Scientist: A binder at this site has to cover exposed aromatic side chains on a helix while accommodating the charged residues around them. The target is a bacterial DUF4911 domain-containing protein, and the binder is a nanobody.

Target sequence: METTKKYFHVDHRDISYIKFIIEAYEGLAVMTTVDRGRGVVEMNIAPGCENEVDLILQDLKKDLLIEPVNQF

Starting nanobody: QVQLVETGGGLVQAGGSLRLSCAASGNSSDINDYGWFRQAPGKQRELVAAIFEDGSTRYADSVKGRFTISRDNTKGSVYLQMNSLKPEDTAVYYCAAQEIDENDKSTIYWGRGTQVTVSS

Co-folded model of the target and the binder:
């Protein structure tokens, strides 16, 4: 089973917070910083966990900039 | 390695206050961020408050204005001041610490939890 990779643009000041929240749900996803200054992050989502991660991200988007990125 | 021990939980009447403490031992100077999470019976664990290396904070909507997170980096301690407590705040409260290494790898340490019970 392969992980799903997604990329997002976030406020660079929020990277630690988003990483903390995502990884606190053990086994769902790992977030890696691609470009800290531009706020580009990679989300590696475990197989079958895409919906759970999306629910977490939708809740975070209420207060944070989190936008999908196709190019970085 | 980092070990986290929570103290300060207990039974309190609605409207009351409690202050939770979390002592980090071991290589706690490498900790970037701290948080308090809680888990009520039959519910998923949820973030209550987080405090980051730069001193900025985040709170769950349900506790904003009532709870205050703070940290003392020299002691390796983090605190949660809980005011105007409600029965809905009843849960086991867990201290969490995030260490991010030079390779951007995150390690999250968890305490064993402390029970907070708010009676009506």

Colleague: The structures and binding effects are all computed, so treat them as plausible guesses rather than measurements. Numbering runs sequentially along each chain, without an antibody scheme.

Scientist: The nanobody's G35, in CDR1, just grazes target F20. Can I order G35N without worrying about losing binding?

Colleague: No, predicted binding drops sharply. The mutant has no reliable bound arrangement, so there are no contacts to interpret. Possibly a side chain here crowds the target's ring.

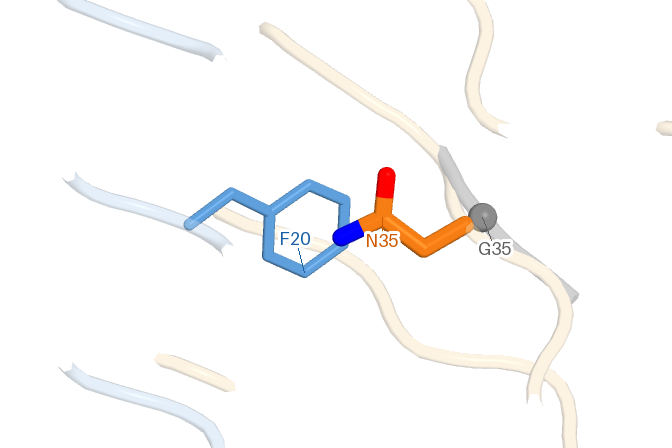
G35N overlaid on the parent's pose near target F20, with the old residue gray, the new one orange and the target blue. Each close-up shows one of several predicted models, with close polar atoms joined by dashes; the text goes by what most predictions agree on, which may be fewer bonds.

Scientist: I only have budget for mutants that improve binding. Does I100L qualify? This CDR3 isoleucine brushes target S16.

Colleague: It doesn't; modelled binding goes down. The leucine rests against target K19, but the nanobody's D104 loses both hydrogen bonds to target T33. Moving the side chain's branch point may unsettle the loop.

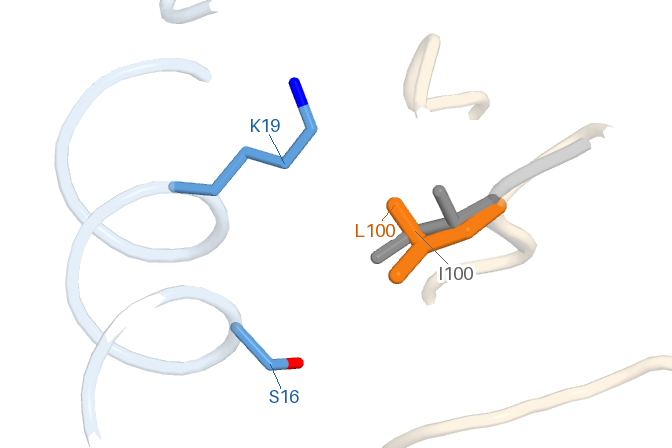
I100L with target S16 and K19.

Scientist: What's the verdict on D33E with S106D? In CDR1, D33 skims target S16 and F20, while S106 in CDR3 lies against target K19.

Colleague: Unfavourable, with weaker predicted binding. E33 hydrogen-bonds to target S16, and D106 adds a salt bridge to target R36. However, the nanobody's D104 again loses its hydrogen bonds to target T33, which may outweigh those gains. Neither replacement can be blamed individually.

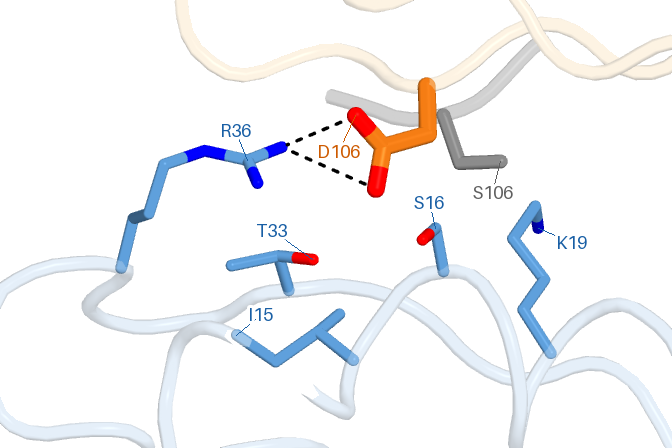
S106D, with the parent overlaid on the new pose, near target K19, T33 and R36.

Scientist: I108 in CDR3 sits against target F20 and E23. Is I108F safe to order?

Colleague: Yes, binding is expected to improve, and this becomes the parent. Phenylalanine keeps both contacts and reaches target A24, so the larger ring probably covers the helix better. The nanobody's A50 and F52 also meet target F20, and its I100 settles against target K19. Some contacts go, including the hydrogen bond from its Q98 to the backbone of target S16.

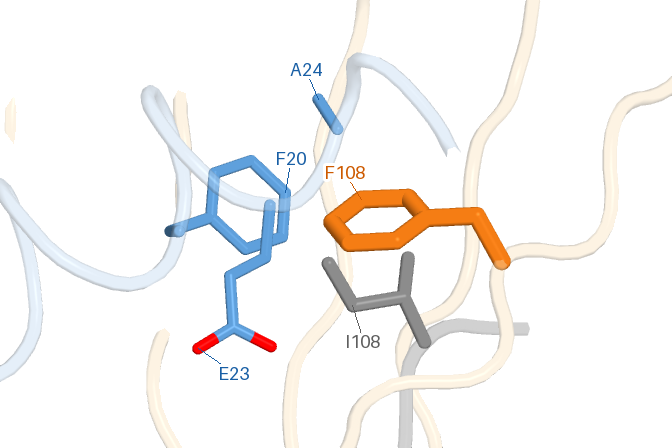
I108F with target F20, E23 and A24.

Scientist: R58 in CDR2 now hydrogen-bonds to the target's R13 backbone, forms a salt bridge with its D14 and leans on its Y17. Does R58Y earn a place in my budget?

Colleague: It doesn't on this parent; computed binding falls. Tyrosine touches and hydrogen-bonds to target Y17, but gives up R13 and D14. Losing those polar partners is the likely cost.

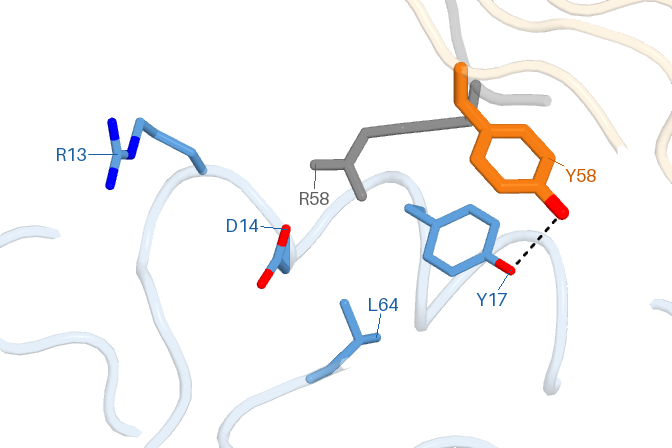
R58Y with target R13, D14, Y17 and L64.

Scientist: How do you judge F52Y with F108P? F52 in CDR2 contacts target S16, Y17 and F20, and F108 covers target F20, E23 and A24.

Colleague: Very unfavourable, with far weaker predicted binding and no dependable placement on the target. Proline removes a large ring and constrains the backbone, while tyrosine adds a hydroxyl that needs room and a partner. Either could be responsible.

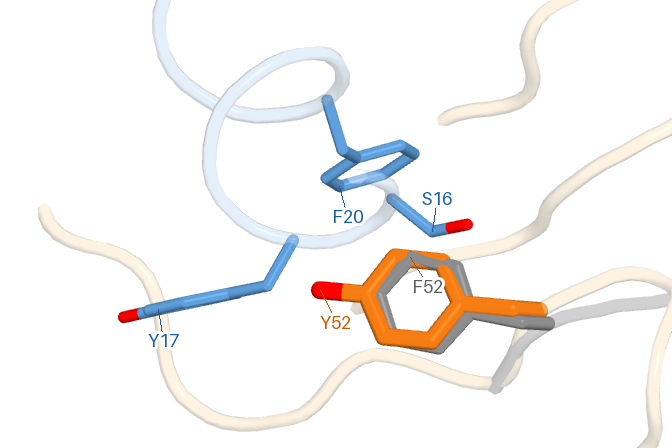
F52Y overlaid on the parent's pose beside target S16, Y17 and F20.

Scientist: The parent's I100 rests on target K19. Can I order I100T and keep binding?

Colleague: No, binding is predicted to drop. Threonine hardly reaches the lysine. Much of a lysine side chain is hydrocarbon, which probably suits isoleucine better than a smaller, polar neighbour.

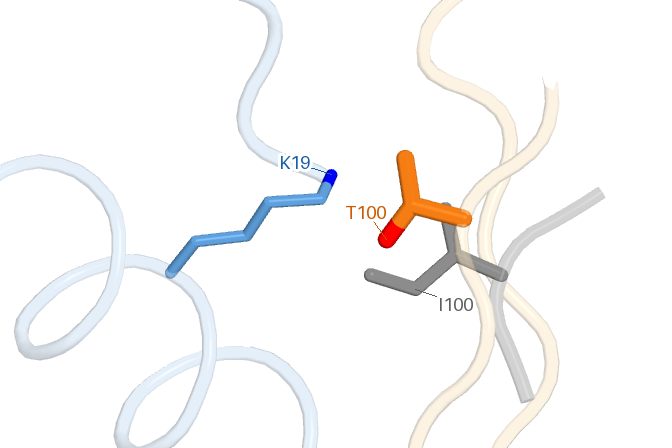
I100T with target K19.

Scientist: Does F108V qualify as an improvement? It replaces the ring spanning target F20, E23 and A24.

Colleague: It doesn't; modelled binding goes down. Valine retains only F20 of those three. The nanobody's A50 and F52 also leave that ring, and its S106 loses a hydrogen bond to target E23. Valine seems too short to span this patch.

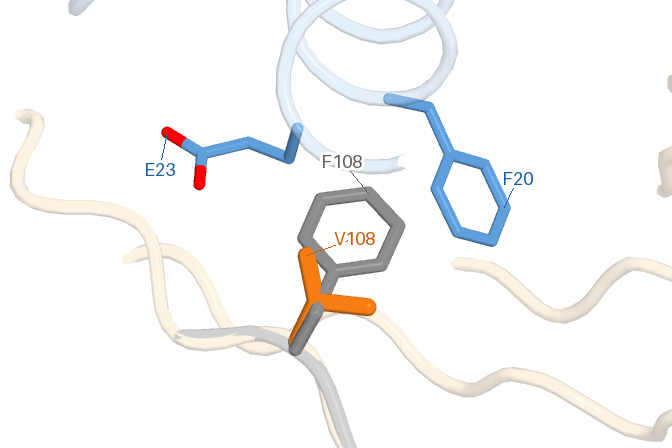
F108V, with the parent overlaid on the new pose, beside target F20 and E23.

Scientist: What's the verdict on F52M, where the old ring meets target S16, Y17 and F20?

Colleague: Favourable: predicted binding improves, so the parent now carries F52M and I108F. Methionine contacts target S16 and Y17, and the nanobody's A50 gains a contact with that tyrosine. A flexible, unbranched chain may fit here more easily than a rigid ring.

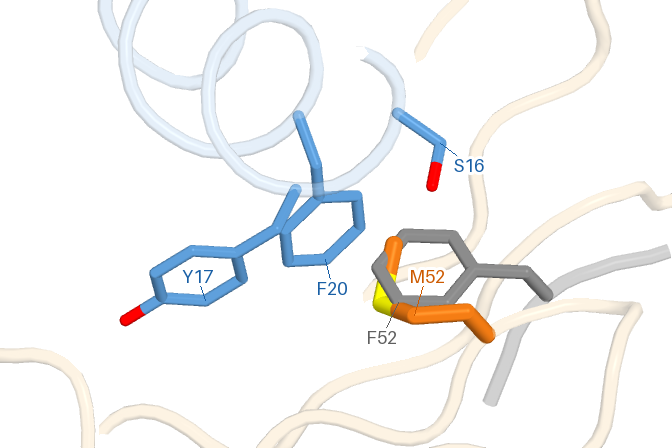
F52M with target S16, Y17 and F20.

Scientist: Can I order G35T with R58Q without sacrificing binding? G35 still grazes target F20, and R58 pairs with target D14 while touching Y17.

Colleague: No, expected binding falls steeply, and no trustworthy bound structure emerges. Threonine adds bulk near the target's ring, and neutral glutamine cannot keep the salt bridge, but this mutant doesn't separate those effects.

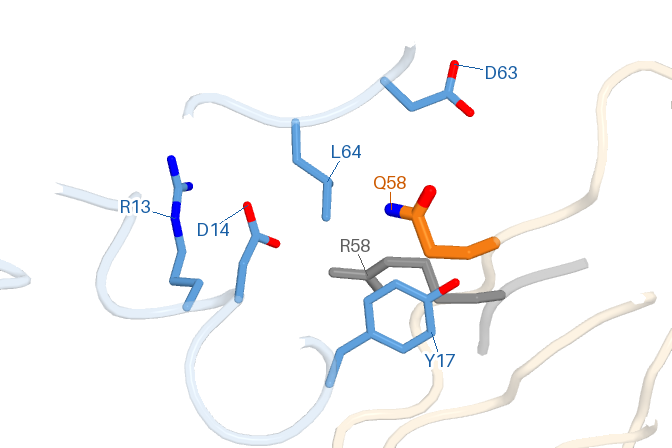
R58Q with target R13, D14, Y17, D63 and L64.

Scientist: Is G35T alone worth my budget, given how lightly the glycine touches target F20?

Colleague: It isn't; predicted binding goes far down even alone. Threonine now presses on target F20, while the nanobody's A50 loses that ring and its M52 loses target S16. I infer that glycine leaves a space the ring needs to sit well against other nanobody residues.

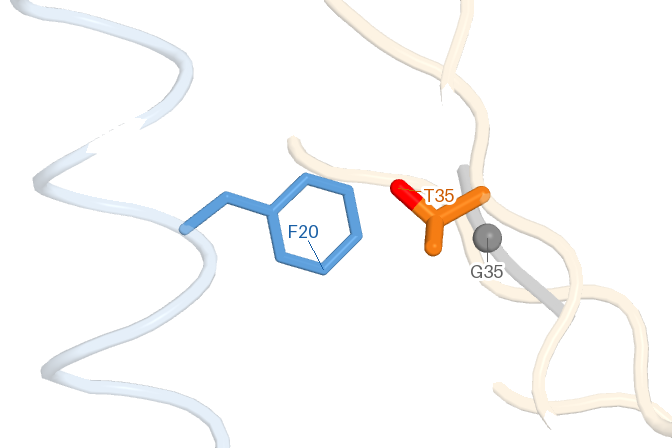
G35T with target F20.

Scientist: And your verdict on G35Y, at that same glycine beside target F20?

Colleague: Strongly unfavourable, with much weaker computed binding. Tyrosine contacts target Y17 and F20, but the nanobody shifts, and its D33 and A50 both come off F20. Crowding again seems likely: a new side chain can make contacts while displacing better ones.

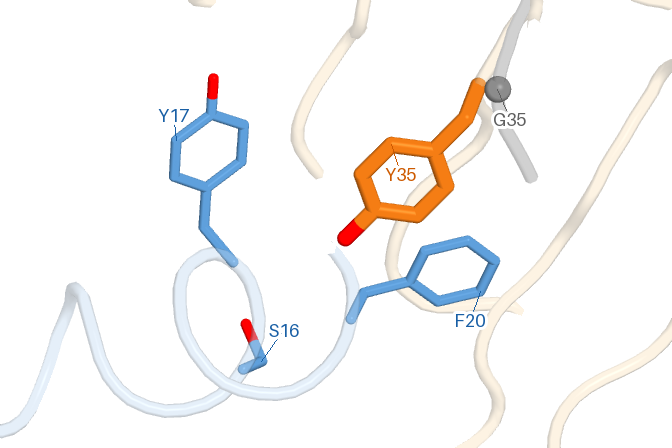
G35Y with target S16, Y17 and F20.

Scientist: Y34 in CDR1 has only marginal contact with target F20, and M52 lies against target S16 and Y17. Can I safely order Y34L with M52L?

Colleague: No, a large loss of binding is predicted. L34 stays marginal, and L52 keeps target Y17 but loses S16, although polar contacts appear elsewhere. Branched leucine may fit less well than methionine, or Y34L may disturb the loop's support. The contacts don't settle it.

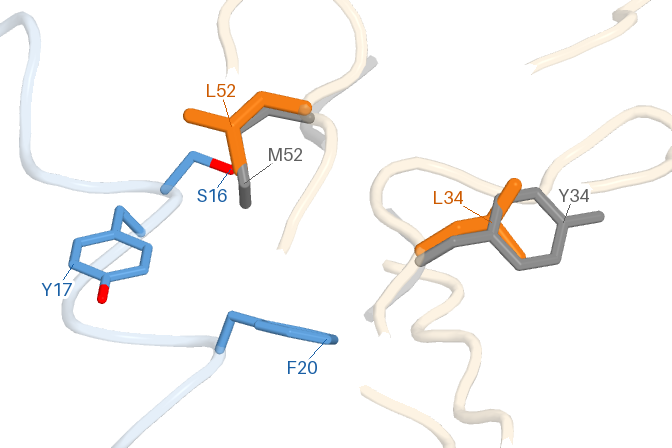
M52L and Y34L with target S16, Y17 and F20.

Scientist: Does I100V with F108Q make the cut? I100 contacts target K19, and F108 spans target F20, E23 and A24.

Colleague: It doesn't; modelled binding declines. Valine scarcely reaches K19. Glutamine still touches target F20 and E23 and hydrogen-bonds to the backbones of F20 and A24. Both replacements shed nonpolar surface, which the new hydrogen bonds may not repay, though their separate shares are unknown.

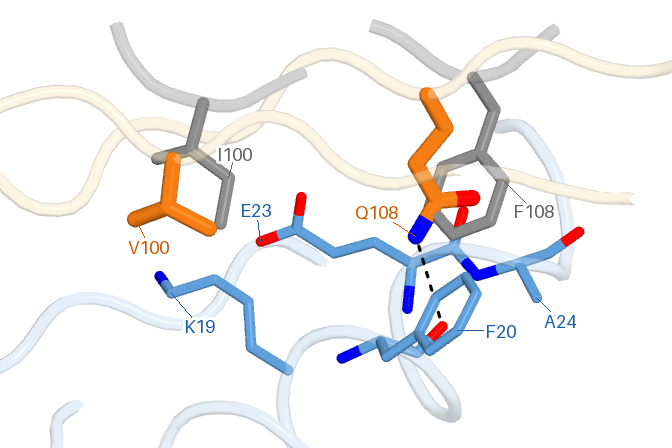
F108Q and I100V with target K19, F20, E23 and A24.

Scientist: How does R58I fare? The arginine has its salt bridge to target D14 and its contact with Y17.

Colleague: Unfavourably, with far weaker predicted binding. Isoleucine keeps target Y17 but offers D14 no polar partner, which probably matters. The nanobody's L47 also loses target Y17, and its M52 loses target S16, suggesting wider loosening.

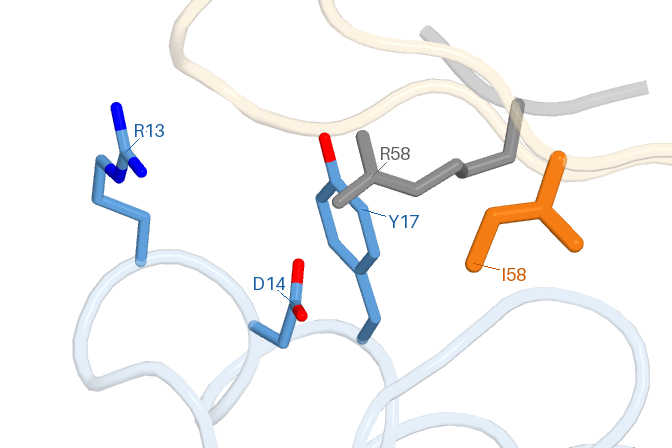
R58I with target R13, D14 and Y17.

Scientist: Can I order D33N with R58Y without losing binding? In the parent, D33 rests on target F20, and R58 engages target D14 and Y17.

Colleague: Yes, binding is expected to improve, and both join the parent. N33 stays on target F20. Y58 hydrogen-bonds to target D14 and the R13 backbone while lying against Y17, and the nanobody's D104 gains a salt bridge to target K19. Unlike in the earlier R58Y mutant, tyrosine here supplies the polar links to R13 and D14, which may explain the difference. Positions 33 and 52 both differ from that mutant, though, so no single replacement gets the credit.

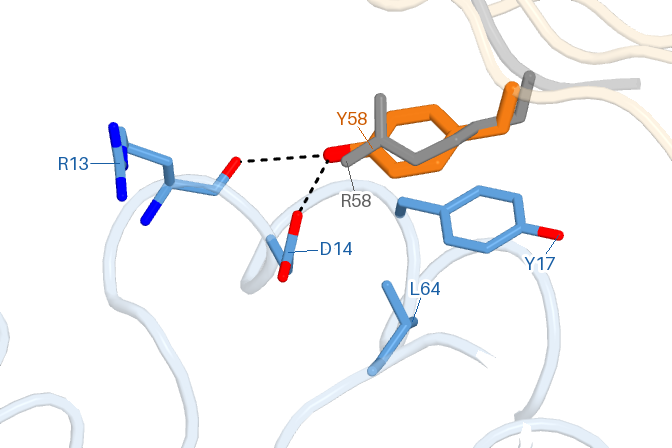
R58Y with target R13, D14, Y17 and L64.

Scientist: The nanobody's Y34 still only brushes target F20. Does Y34M qualify for my budget?

Colleague: It doesn't; predicted binding is essentially flat, and the parent stays. Methionine touches F20 just as lightly, so this side chain probably contributes little directly.

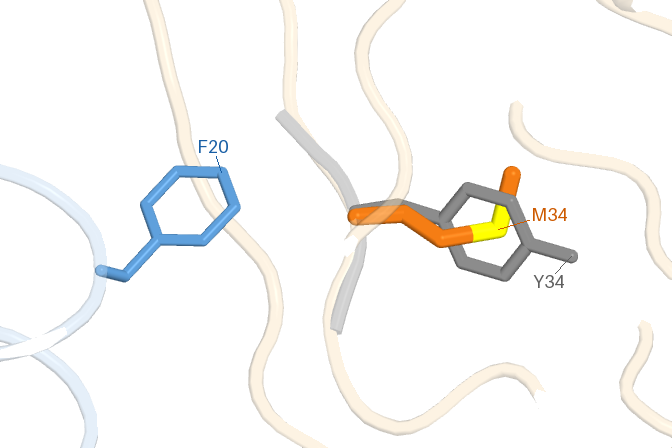
Y34M with target F20.

Scientist: What's the verdict on S28I together with Y34M? S28, also in CDR1, has no consistent target contact, and Y34 skims target F20.

Colleague: Neutral. Computed binding is about unchanged, so neither is kept. I28 finds no lasting partner and M34 remains peripheral, which plausibly explains the indifference.

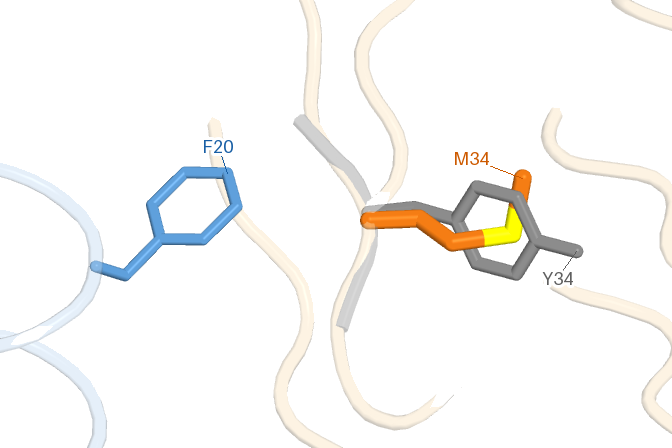
Y34M in the double mutant, with target F20.

Scientist: Which design comes out best overall?

Colleague: The one carrying D33N, F52M, R58Y and I108F. Its predicted binding is far better than the starting nanobody's, and its interface is modelled with confidence.

Final sequence: QVQLVETGGGLVQAGGSLRLSCAASGNSSDINNYGWFRQAPGKQRELVAAIMEDGSTYYADSVKGRFTISRDNTKGSVYLQMNSLKPEDTAVYYCAAQEIDENDKSTFYWGRGTQVTVSS

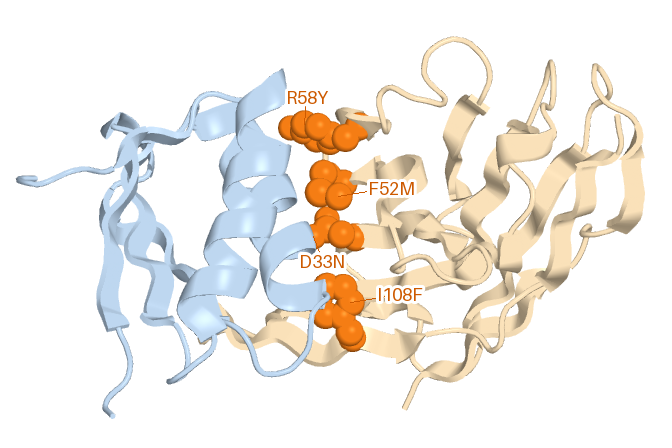
The whole final complex, with the target pale blue, the nanobody pale orange and side chains that differ from the start as orange spheres.

Scientist: So what does this target want from a binder?

Colleague: The predictions favour a close, largely nonpolar fit around the target's Y17, F20 and A24. On the nanobody, that means a broad aromatic ring at 108, flexible methionine at 52 and glycine at 35 to leave room. A50, Q98 and the framework residues F37, L47 and W110 complete that surface, though no replacement tests them.

Around the edge, they favour isoleucine at 100 against target K19, and a side chain at 58 that covers target Y17 while giving D14 a polar partner. Arginine does that, as does tyrosine alongside the nanobody's N33 and M52. They argue against adding a side chain at 35, shrinking 100 or 108, or making 58 purely hydrocarbon. Extra hydrogen bonds and salt bridges also appear in mutants with weaker predicted binding, so weigh each new contact against what it displaces.